The target is an HNH endonuclease from Actinomycetota, and the sequence used here may be just one domain of it. The site lies along two helices joined by a short turn, where leucines and alanines are bordered by many arginines.

Target sequence: MEEVFSPMSDVSTAEVAELFALLGEEPAAIRALADALATLQAIQTAKQRLSVLPSTVLRAGLRERAEVLRP

The starting design was a three-helix minibinder of 86 residues: SSNAKYIMMDRIEEIITELAKENVNLPTEELAMKILDSVIDFVEEEDPEPFNPDDYSPEELELGRSVADEIFDIIINTIKIVKRAQ

Computed backbone of the complex, before any changes:
Amino acid sequence: MEEVFSPMSDVSTAEVAELFALLGEEPAAIRALADALATLQAIQTAKQRLSVLPSTVLRAGLRERAEVLRP
Amino acid sequence: SSNAKYIMMDRIEEIITELAKENVNLPTEELAMKILDSVIDFVEEEDPEPFNPDDYSPEELELGRSVADEIFDIIINTIKIVKRAQ
């Protein structure tokens, strides 16, 4: 399925829509696909933003998040 | 801007995936904290420079929080994917 998400492949929007319709009969499969897509989107966003962010500021943000989550 | 930050993010992704697989039986909250702590340690090893918020604009500080939130989302979603594959 690597070719399904390649912008240079022959996979069309209609083919993607048909795949999602087929998965609509399988709620667990839809959730798995949604989780994977959300993960890929977050990775791409993080890579782009990280390219202009000082590492010390990232570390501070991560520590702040960790403090909020600790009891 | 350089590819060093893309390489850093690739390493972070590897840390997340490896720890999620190695510790798949831990409760999700415990596993997420373990992974987050390991990612923090990695970033500090790569750049141990002291953090002084006065050196940065509010926009940079907000971006840091936003990217941290994105990384945490990656942690949570990766845990879900790995546990589901069990």

All structures and binding outcomes below were computed rather than measured.

The first variant, Tyr6→Val/Phe72→Tyr, raised the predicted affinity and became the baseline. Tyr6, in the binder's first helix, had rested on target Lys47, whereas valine made no steady contact. In the third helix, Tyr72 lay against target Arg65 and Leu69, just as phenylalanine had. Neither mutation added a contact, so the source of the gain was unclear.

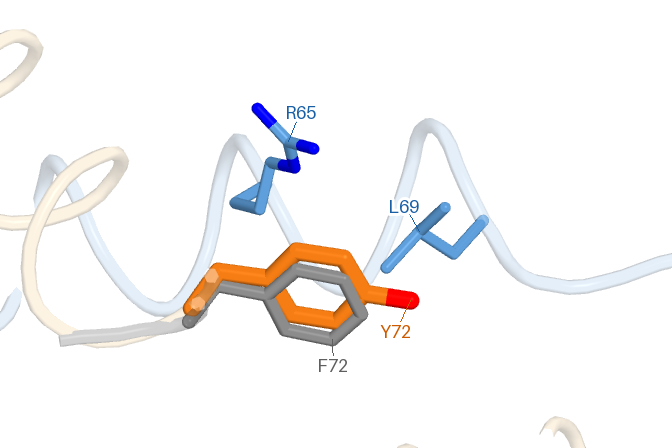
Phe72→Tyr beside target Arg65 and Leu69, with the old side chain in gray, the new one in orange and target residues in blue. These views use one predicted model apiece and draw its polar contacts as dashes; a bond that most other predictions lack is treated as absent in the text.

Val67→Trp/Arg84→Tyr appeared to impair modelled binding severely. Val67, in the third helix, had nestled among target Arg49, Leu53 and Leu58. Tryptophan also reached Ala46 and Leu50, but may have been too bulky to sit comfortably. Near the binder's C-terminus, Tyr84 lay on target Ala28, Ala29 and Ala32, giving up arginine's salt bridge to Asp35.

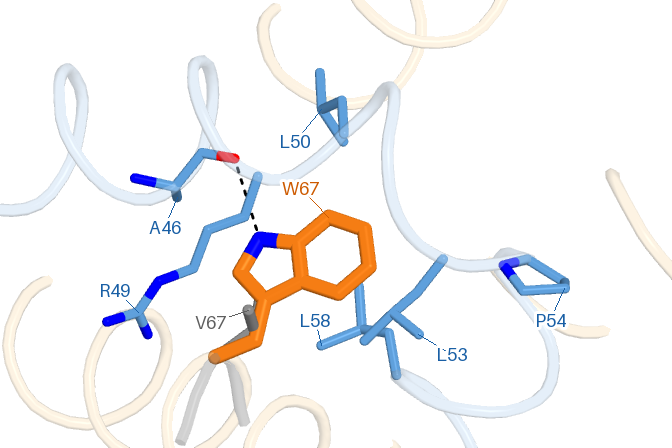
Val67→Trp among target Ala46, Arg49, Leu50, Leu53, Pro54 and Leu58.

For Ile40→Tyr/Gly64→Tyr, predicted binding was far lower, and the complex could not be modelled with confidence. Ile40, in the second helix, had packed against target Leu62 and Arg63, while Gly64, in the third, only grazed Leu53, Val57, Leu58 and Gly61. There was plausibly too little room for one or both rings.

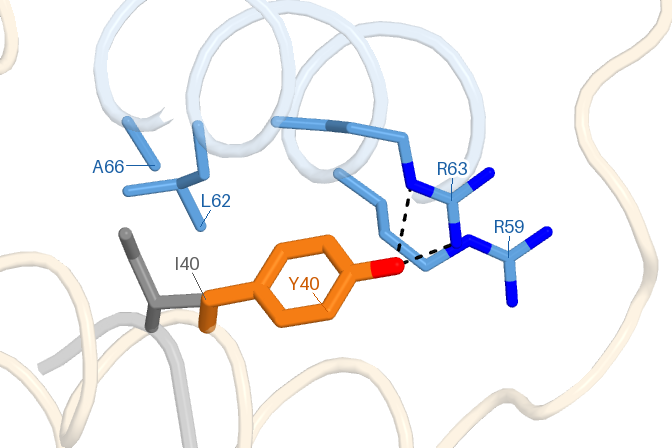
Ile40→Tyr near target Arg59, Leu62, Arg63 and Ala66.

With Ile40→Leu/Arg65→Gln engineered in, the binder was predicted to be a looser partner. Leu40 kept isoleucine's contacts and added target Arg59, although neighboring binder Leu36 lost touch with target Leu62. In the third helix, Gln65 reduced a salt bridge with target Glu64 to a hydrogen bond. Either the altered branching or the lost charge could have been responsible.

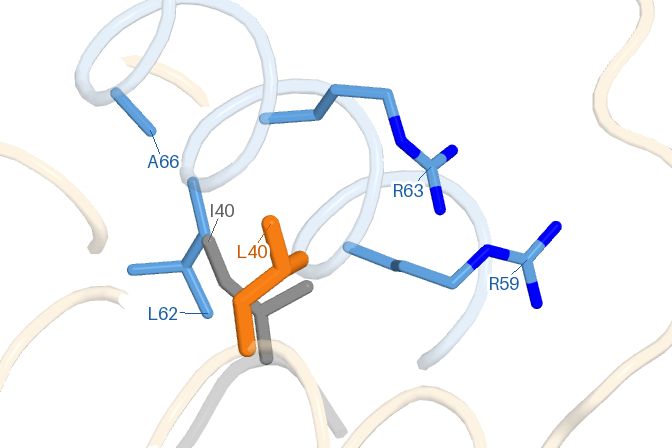
Ile40→Leu beside target Arg59, Leu62, Arg63 and Ala66.

Ser2→Asp/Asp69→Pro lowered the computed affinity. Binder position 2 only brushed target Ser51 with either residue. Pro69 still touched target Arg65 but could not form aspartate's salt bridge. Proline also lacks the backbone NH that a helix relies on, so it may have distorted the third helix.

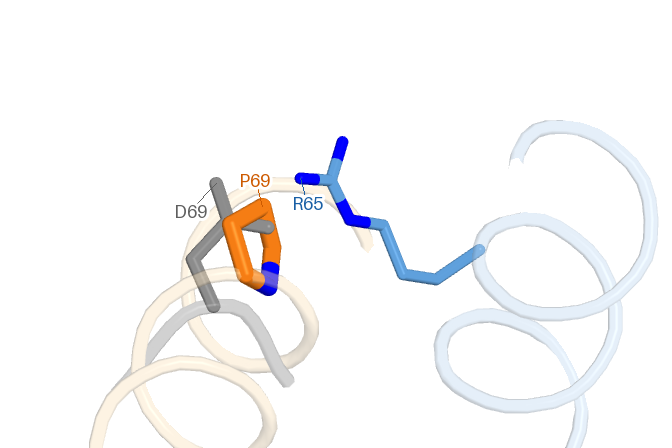
Asp69→Pro next to target Arg65.

Asp47→Tyr/Tyr72→Leu also appeared to weaken modelled binding. In the binder's long loop, Tyr47 preserved both the contact with target Ser55 and the backbone hydrogen bond to Arg59, though it removed a negative charge near that arginine. Leu72 kept target Leu69 but lost Arg65, and binder Leu36 slipped off target Leu62 and Arg65.

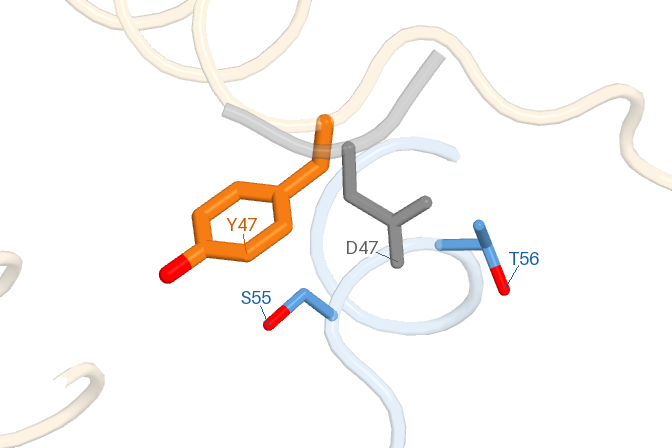
Asp47→Tyr near target Ser55 and Thr56.

For Leu36→Phe/Val67→Leu, predicted binding was lower. Phe36, in the second helix, added target Leu69 to its contacts with Leu62, Arg65 and Ala66. Leu67 gained target Ala46 and Leu50 but lost Leu53. Elsewhere, binder Glu13 lost its salt bridge to target Lys47, suggesting that the larger side chains had shifted the fit.

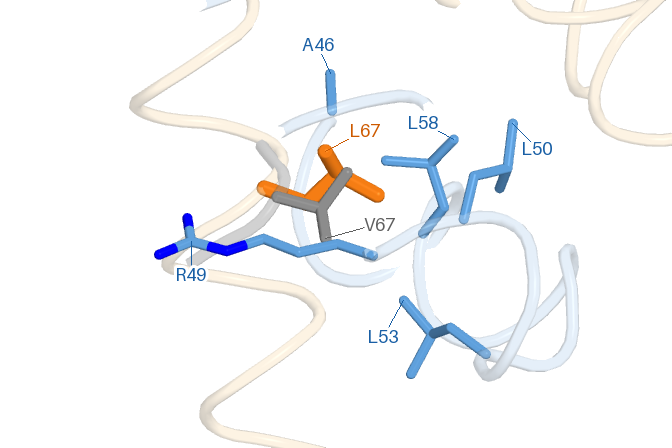
Val67→Leu among target Ala46, Arg49, Leu50, Leu53 and Leu58.

Given Met33→Leu/Lys80→Arg, the target was predicted to find the binder a tighter partner, and both mutations joined the baseline. Leu33, in the second helix, retained target Ala66 and Arg70 while letting go of Leu69. Position 80 remained at the fringe of target Asp35. Leucine is less flexible than methionine and may have been easier to order, but the contacts did not explain the improvement.

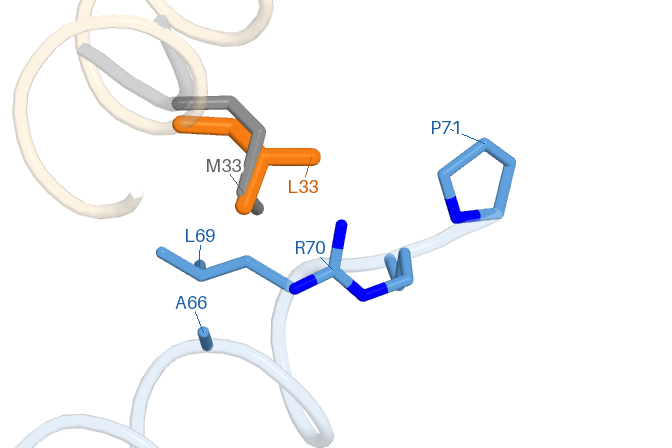
Met33→Leu near target Ala66, Leu69, Arg70 and Pro71.

Ser66→Glu/Glu70→Leu raised the predicted affinity again and was carried forward. Both third-helix positions had engaged target Arg49, serine through a hydrogen bond and glutamate through a salt bridge. Glu66 made no steady contact, while Leu70 kept target Thr45 and added Ala42 and Ala46. Covering this small nonpolar patch probably outweighed the lost polar interactions, although neither mutation was tested alone.

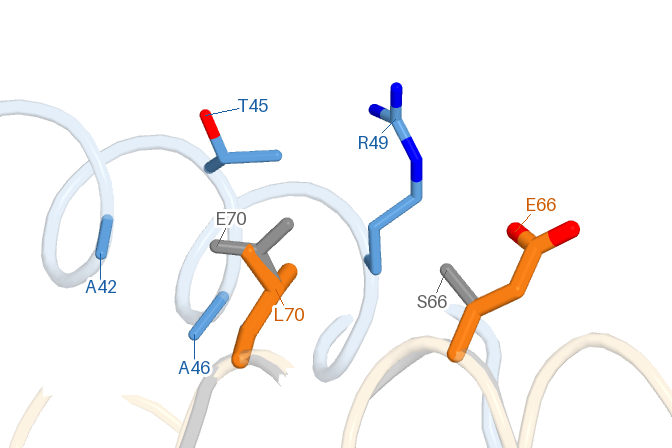
Glu70→Leu and Ser66→Glu beside target Ala42, Thr45, Ala46 and Arg49.

Glu49→Leu/Ala68→Trp appeared to damage modelled binding badly, leaving no reliable placement of the binder. Glu49, in the loop, had touched target Thr56 and made a backbone hydrogen bond to Arg59. Ala68, in the third helix, had sat against target Gly61 and Leu62. A glycine lets another helix approach closely, so the large indole was the likelier culprit.

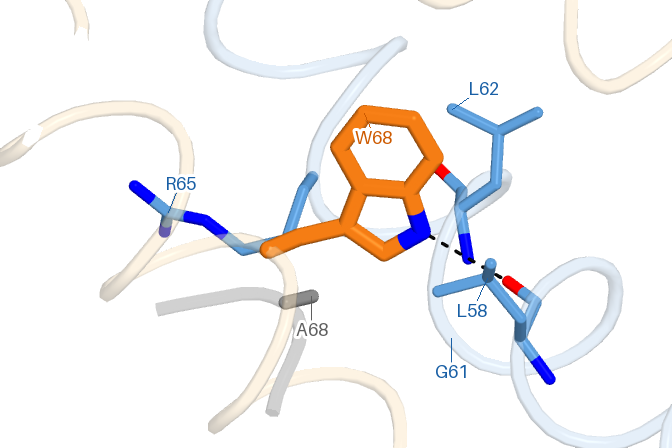
Ala68→Trp near target Leu58, Gly61, Leu62 and Arg65.

For Asn3→Leu/Glu44→His, predicted binding was about steady, and the baseline stayed as it was. Binder position 3 made no lasting contact either way. His44, in the second helix, still leaned on target Arg59 but lost the salt bridges to Arg59 and Arg63. Those ion pairs may have contributed little, as is common where water competes for the charges.

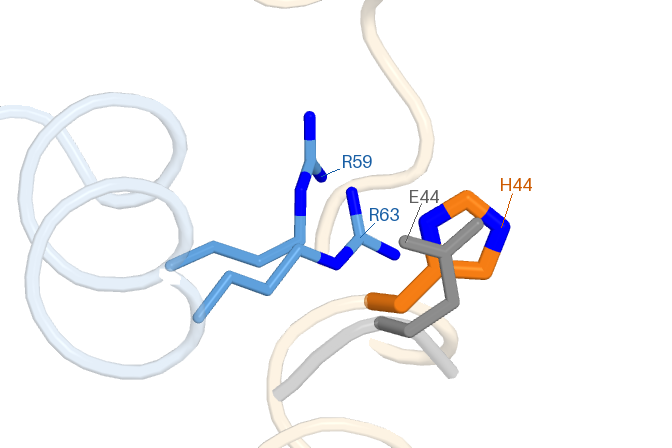
Glu44→His beside target Arg59 and Arg63.

With Leu63→Glu/Tyr72→Lys, the binder was expected to be an essentially unchanged partner, and the pair was not kept. Glu63, in the third helix, stayed on target Leu53 and replaced packing against Arg49 with a salt bridge. Lys72 lost tyrosine's contacts with target Arg65 and Leu69. Either the new ion pair offset that loss, or neither mattered much.

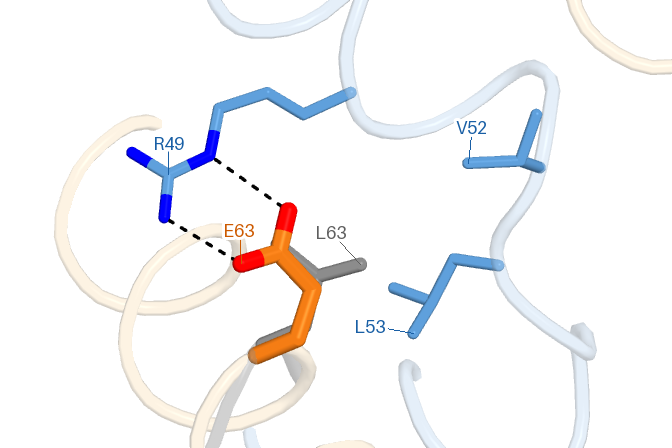
Leu63→Glu near target Arg49, Val52 and Leu53.

Leu63→Gln/Ile71→Phe left the computed affinity about the same and was also set aside. Gln63 only skimmed target Arg49 and Leu53, which leucine had packed against. Further along that helix, Phe71 kept target Leu58 and Leu62 and extended to Leu50. This leucine cluster seemed to accommodate a ring, perhaps making up for the packing lost at binder position 63.

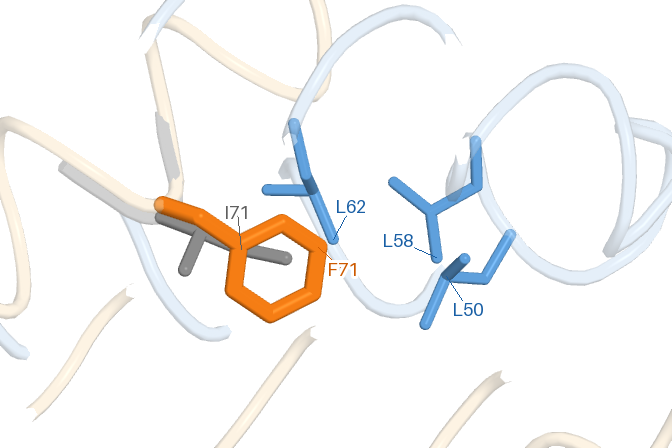
Ile71→Phe among target Leu50, Leu58 and Leu62.

Glu13→Lys/Asn77→Asp appeared to impair modelled binding. Lys13, in the first helix, still touched target Ile43, but put a positive charge where glutamate had paired with Lys47. Asp77, like asparagine, made only glancing contact with target Asp35, Ala38 and Thr39. Each mutation placed a charge near a like one, so repulsion was a reasonable explanation.

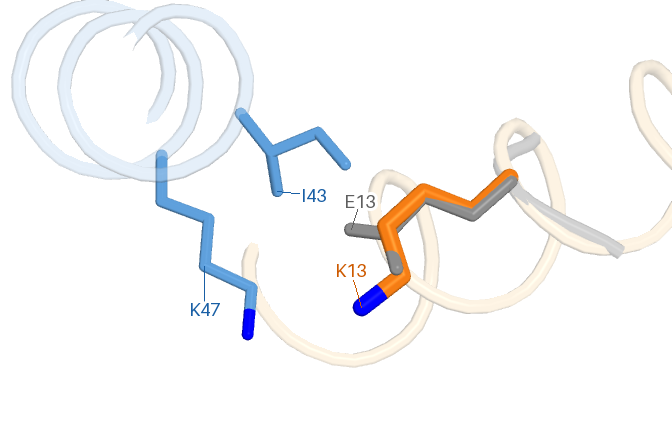
Glu13→Lys beside target Ile43 and Lys47.

For Val67→Ala/Leu70→Val, predicted binding was lower. Ala67 could hardly reach target Arg49, Leu53 and Leu58, and binder Leu63 came away from Arg49 and Leu53 too. Val70 retained all three of leucine's partners, which pointed toward underfilling at binder position 67.

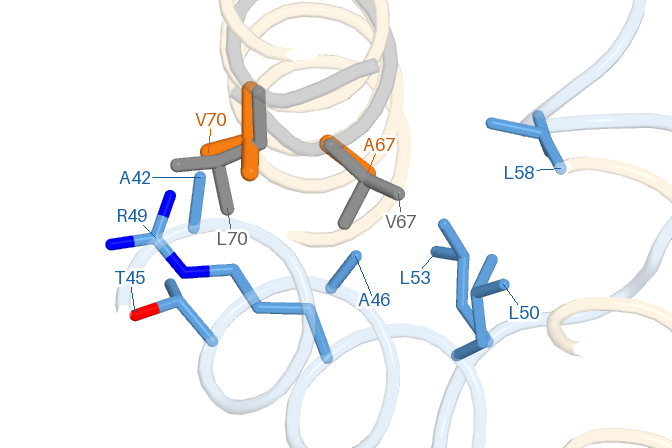
Leu70→Val and Val67→Ala with target Ala42, Thr45, Ala46, Arg49, Leu50, Leu53 and Leu58.

With Lys5→Gly/Glu13→Gln, the target was predicted to find much the same partner, so the baseline stood. Glycine gave up the first helix's hydrogen bonds to the backbone of target Leu50 and Leu53, and most of its packing on Leu50 and Ser51. Gln13 kept target Ile43 without the salt bridge to Lys47. That bridge seemed dispensable, so the earlier trouble with Glu13→Lys/Asn77→Asp more likely came from the introduced charges.

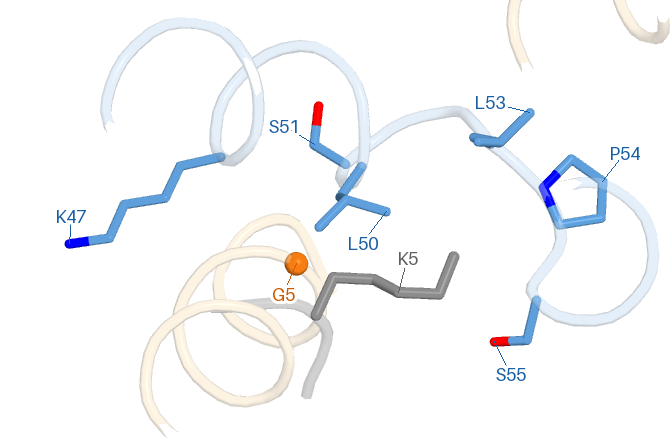
Lys5→Gly near target Lys47, Leu50, Ser51, Leu53, Pro54 and Ser55.

Asp10→Asn/Val67→Ala lowered the predicted affinity. Asn10, in the first helix, softened a salt bridge with target Lys47 into a hydrogen bond. Ala67 again fell short of its pocket, and binder Leu63 again lost target Arg49 and Leu53. Seeing the same pattern with a different accompanying mutation strengthened the case for valine.

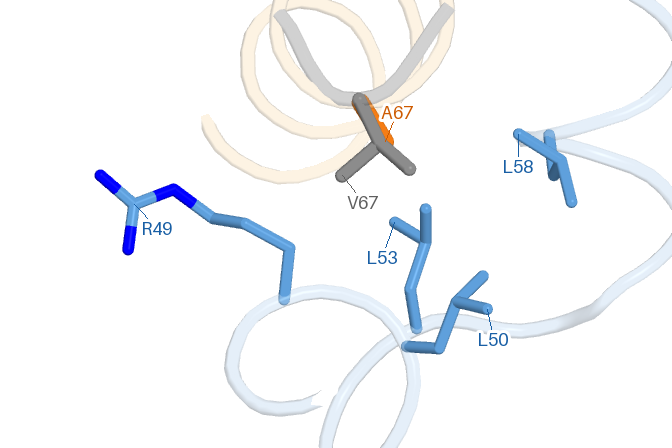
Val67→Ala among target Arg49, Leu50, Leu53 and Leu58.

Met9→Ile/Tyr72→Val appeared to weaken modelled binding. In the first helix, Ile9 held target Lys47 and Leu50 but no longer reached Ala46, while Val72 kept target Arg65 and lost Leu69. Since lysine had been tolerated at binder position 72, methionine's lost reach was a plausible cause, although the β-branched valine could also have unsettled its helix.

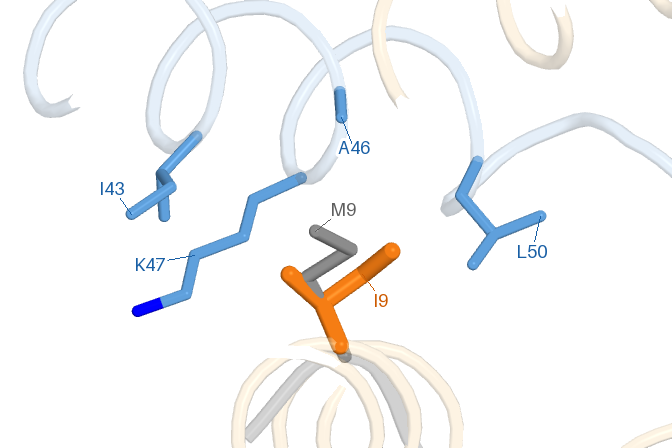
Met9→Ile beside target Ile43, Ala46, Lys47 and Leu50.

The best design overall carried Tyr6→Val/Met33→Leu/Ser66→Glu/Glu70→Leu/Phe72→Tyr/Lys80→Arg. It was predicted to bind far better than the starting design, with a confidently modelled interface in which Val6 now touched target Lys47.

Final sequence: SSNAKVIMMDRIEEIITELAKENVNLPTEELALKILDSVIDFVEEEDPEPFNPDDYSPEELELGREVADLIYDIIINTIRIVKRAQ

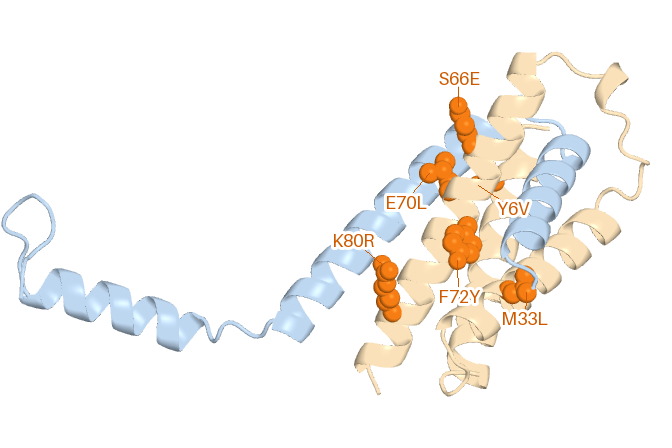
The final complex, with the target in pale blue, the binder in pale orange and side chains that differ from the start as orange spheres.

For this target, the predictions favored a close nonpolar fit along both helices. On the binder's third helix, that meant valine at 67 against target Leu53 and Leu58, alanine at 68 facing Gly61, leucine at 70 over Ala42 and Ala46, and a large hydrophobic residue at 71 on Leu58 and Leu62. Binder Met9, Leu33, Leu36 and Ile40 extended the packing, while loop residues Phe51 and Tyr56, never varied, covered the region around the target's turn.

Around that core, the favored design paired binder Asp10, Asp37 and Asp69 with target Lys47, Arg70 and Arg65, and binder Arg84 with target Asp35. Binder positions 5, 44 and 63 looked more forgiving. Because mutations came in pairs, individual assignments remain inferences, but the predictions argued against bulky rings at binder positions 40, 64, 67 and 68, anything larger or smaller than valine at 67, proline within the third helix, and like charges facing target Lys47 or Asp35.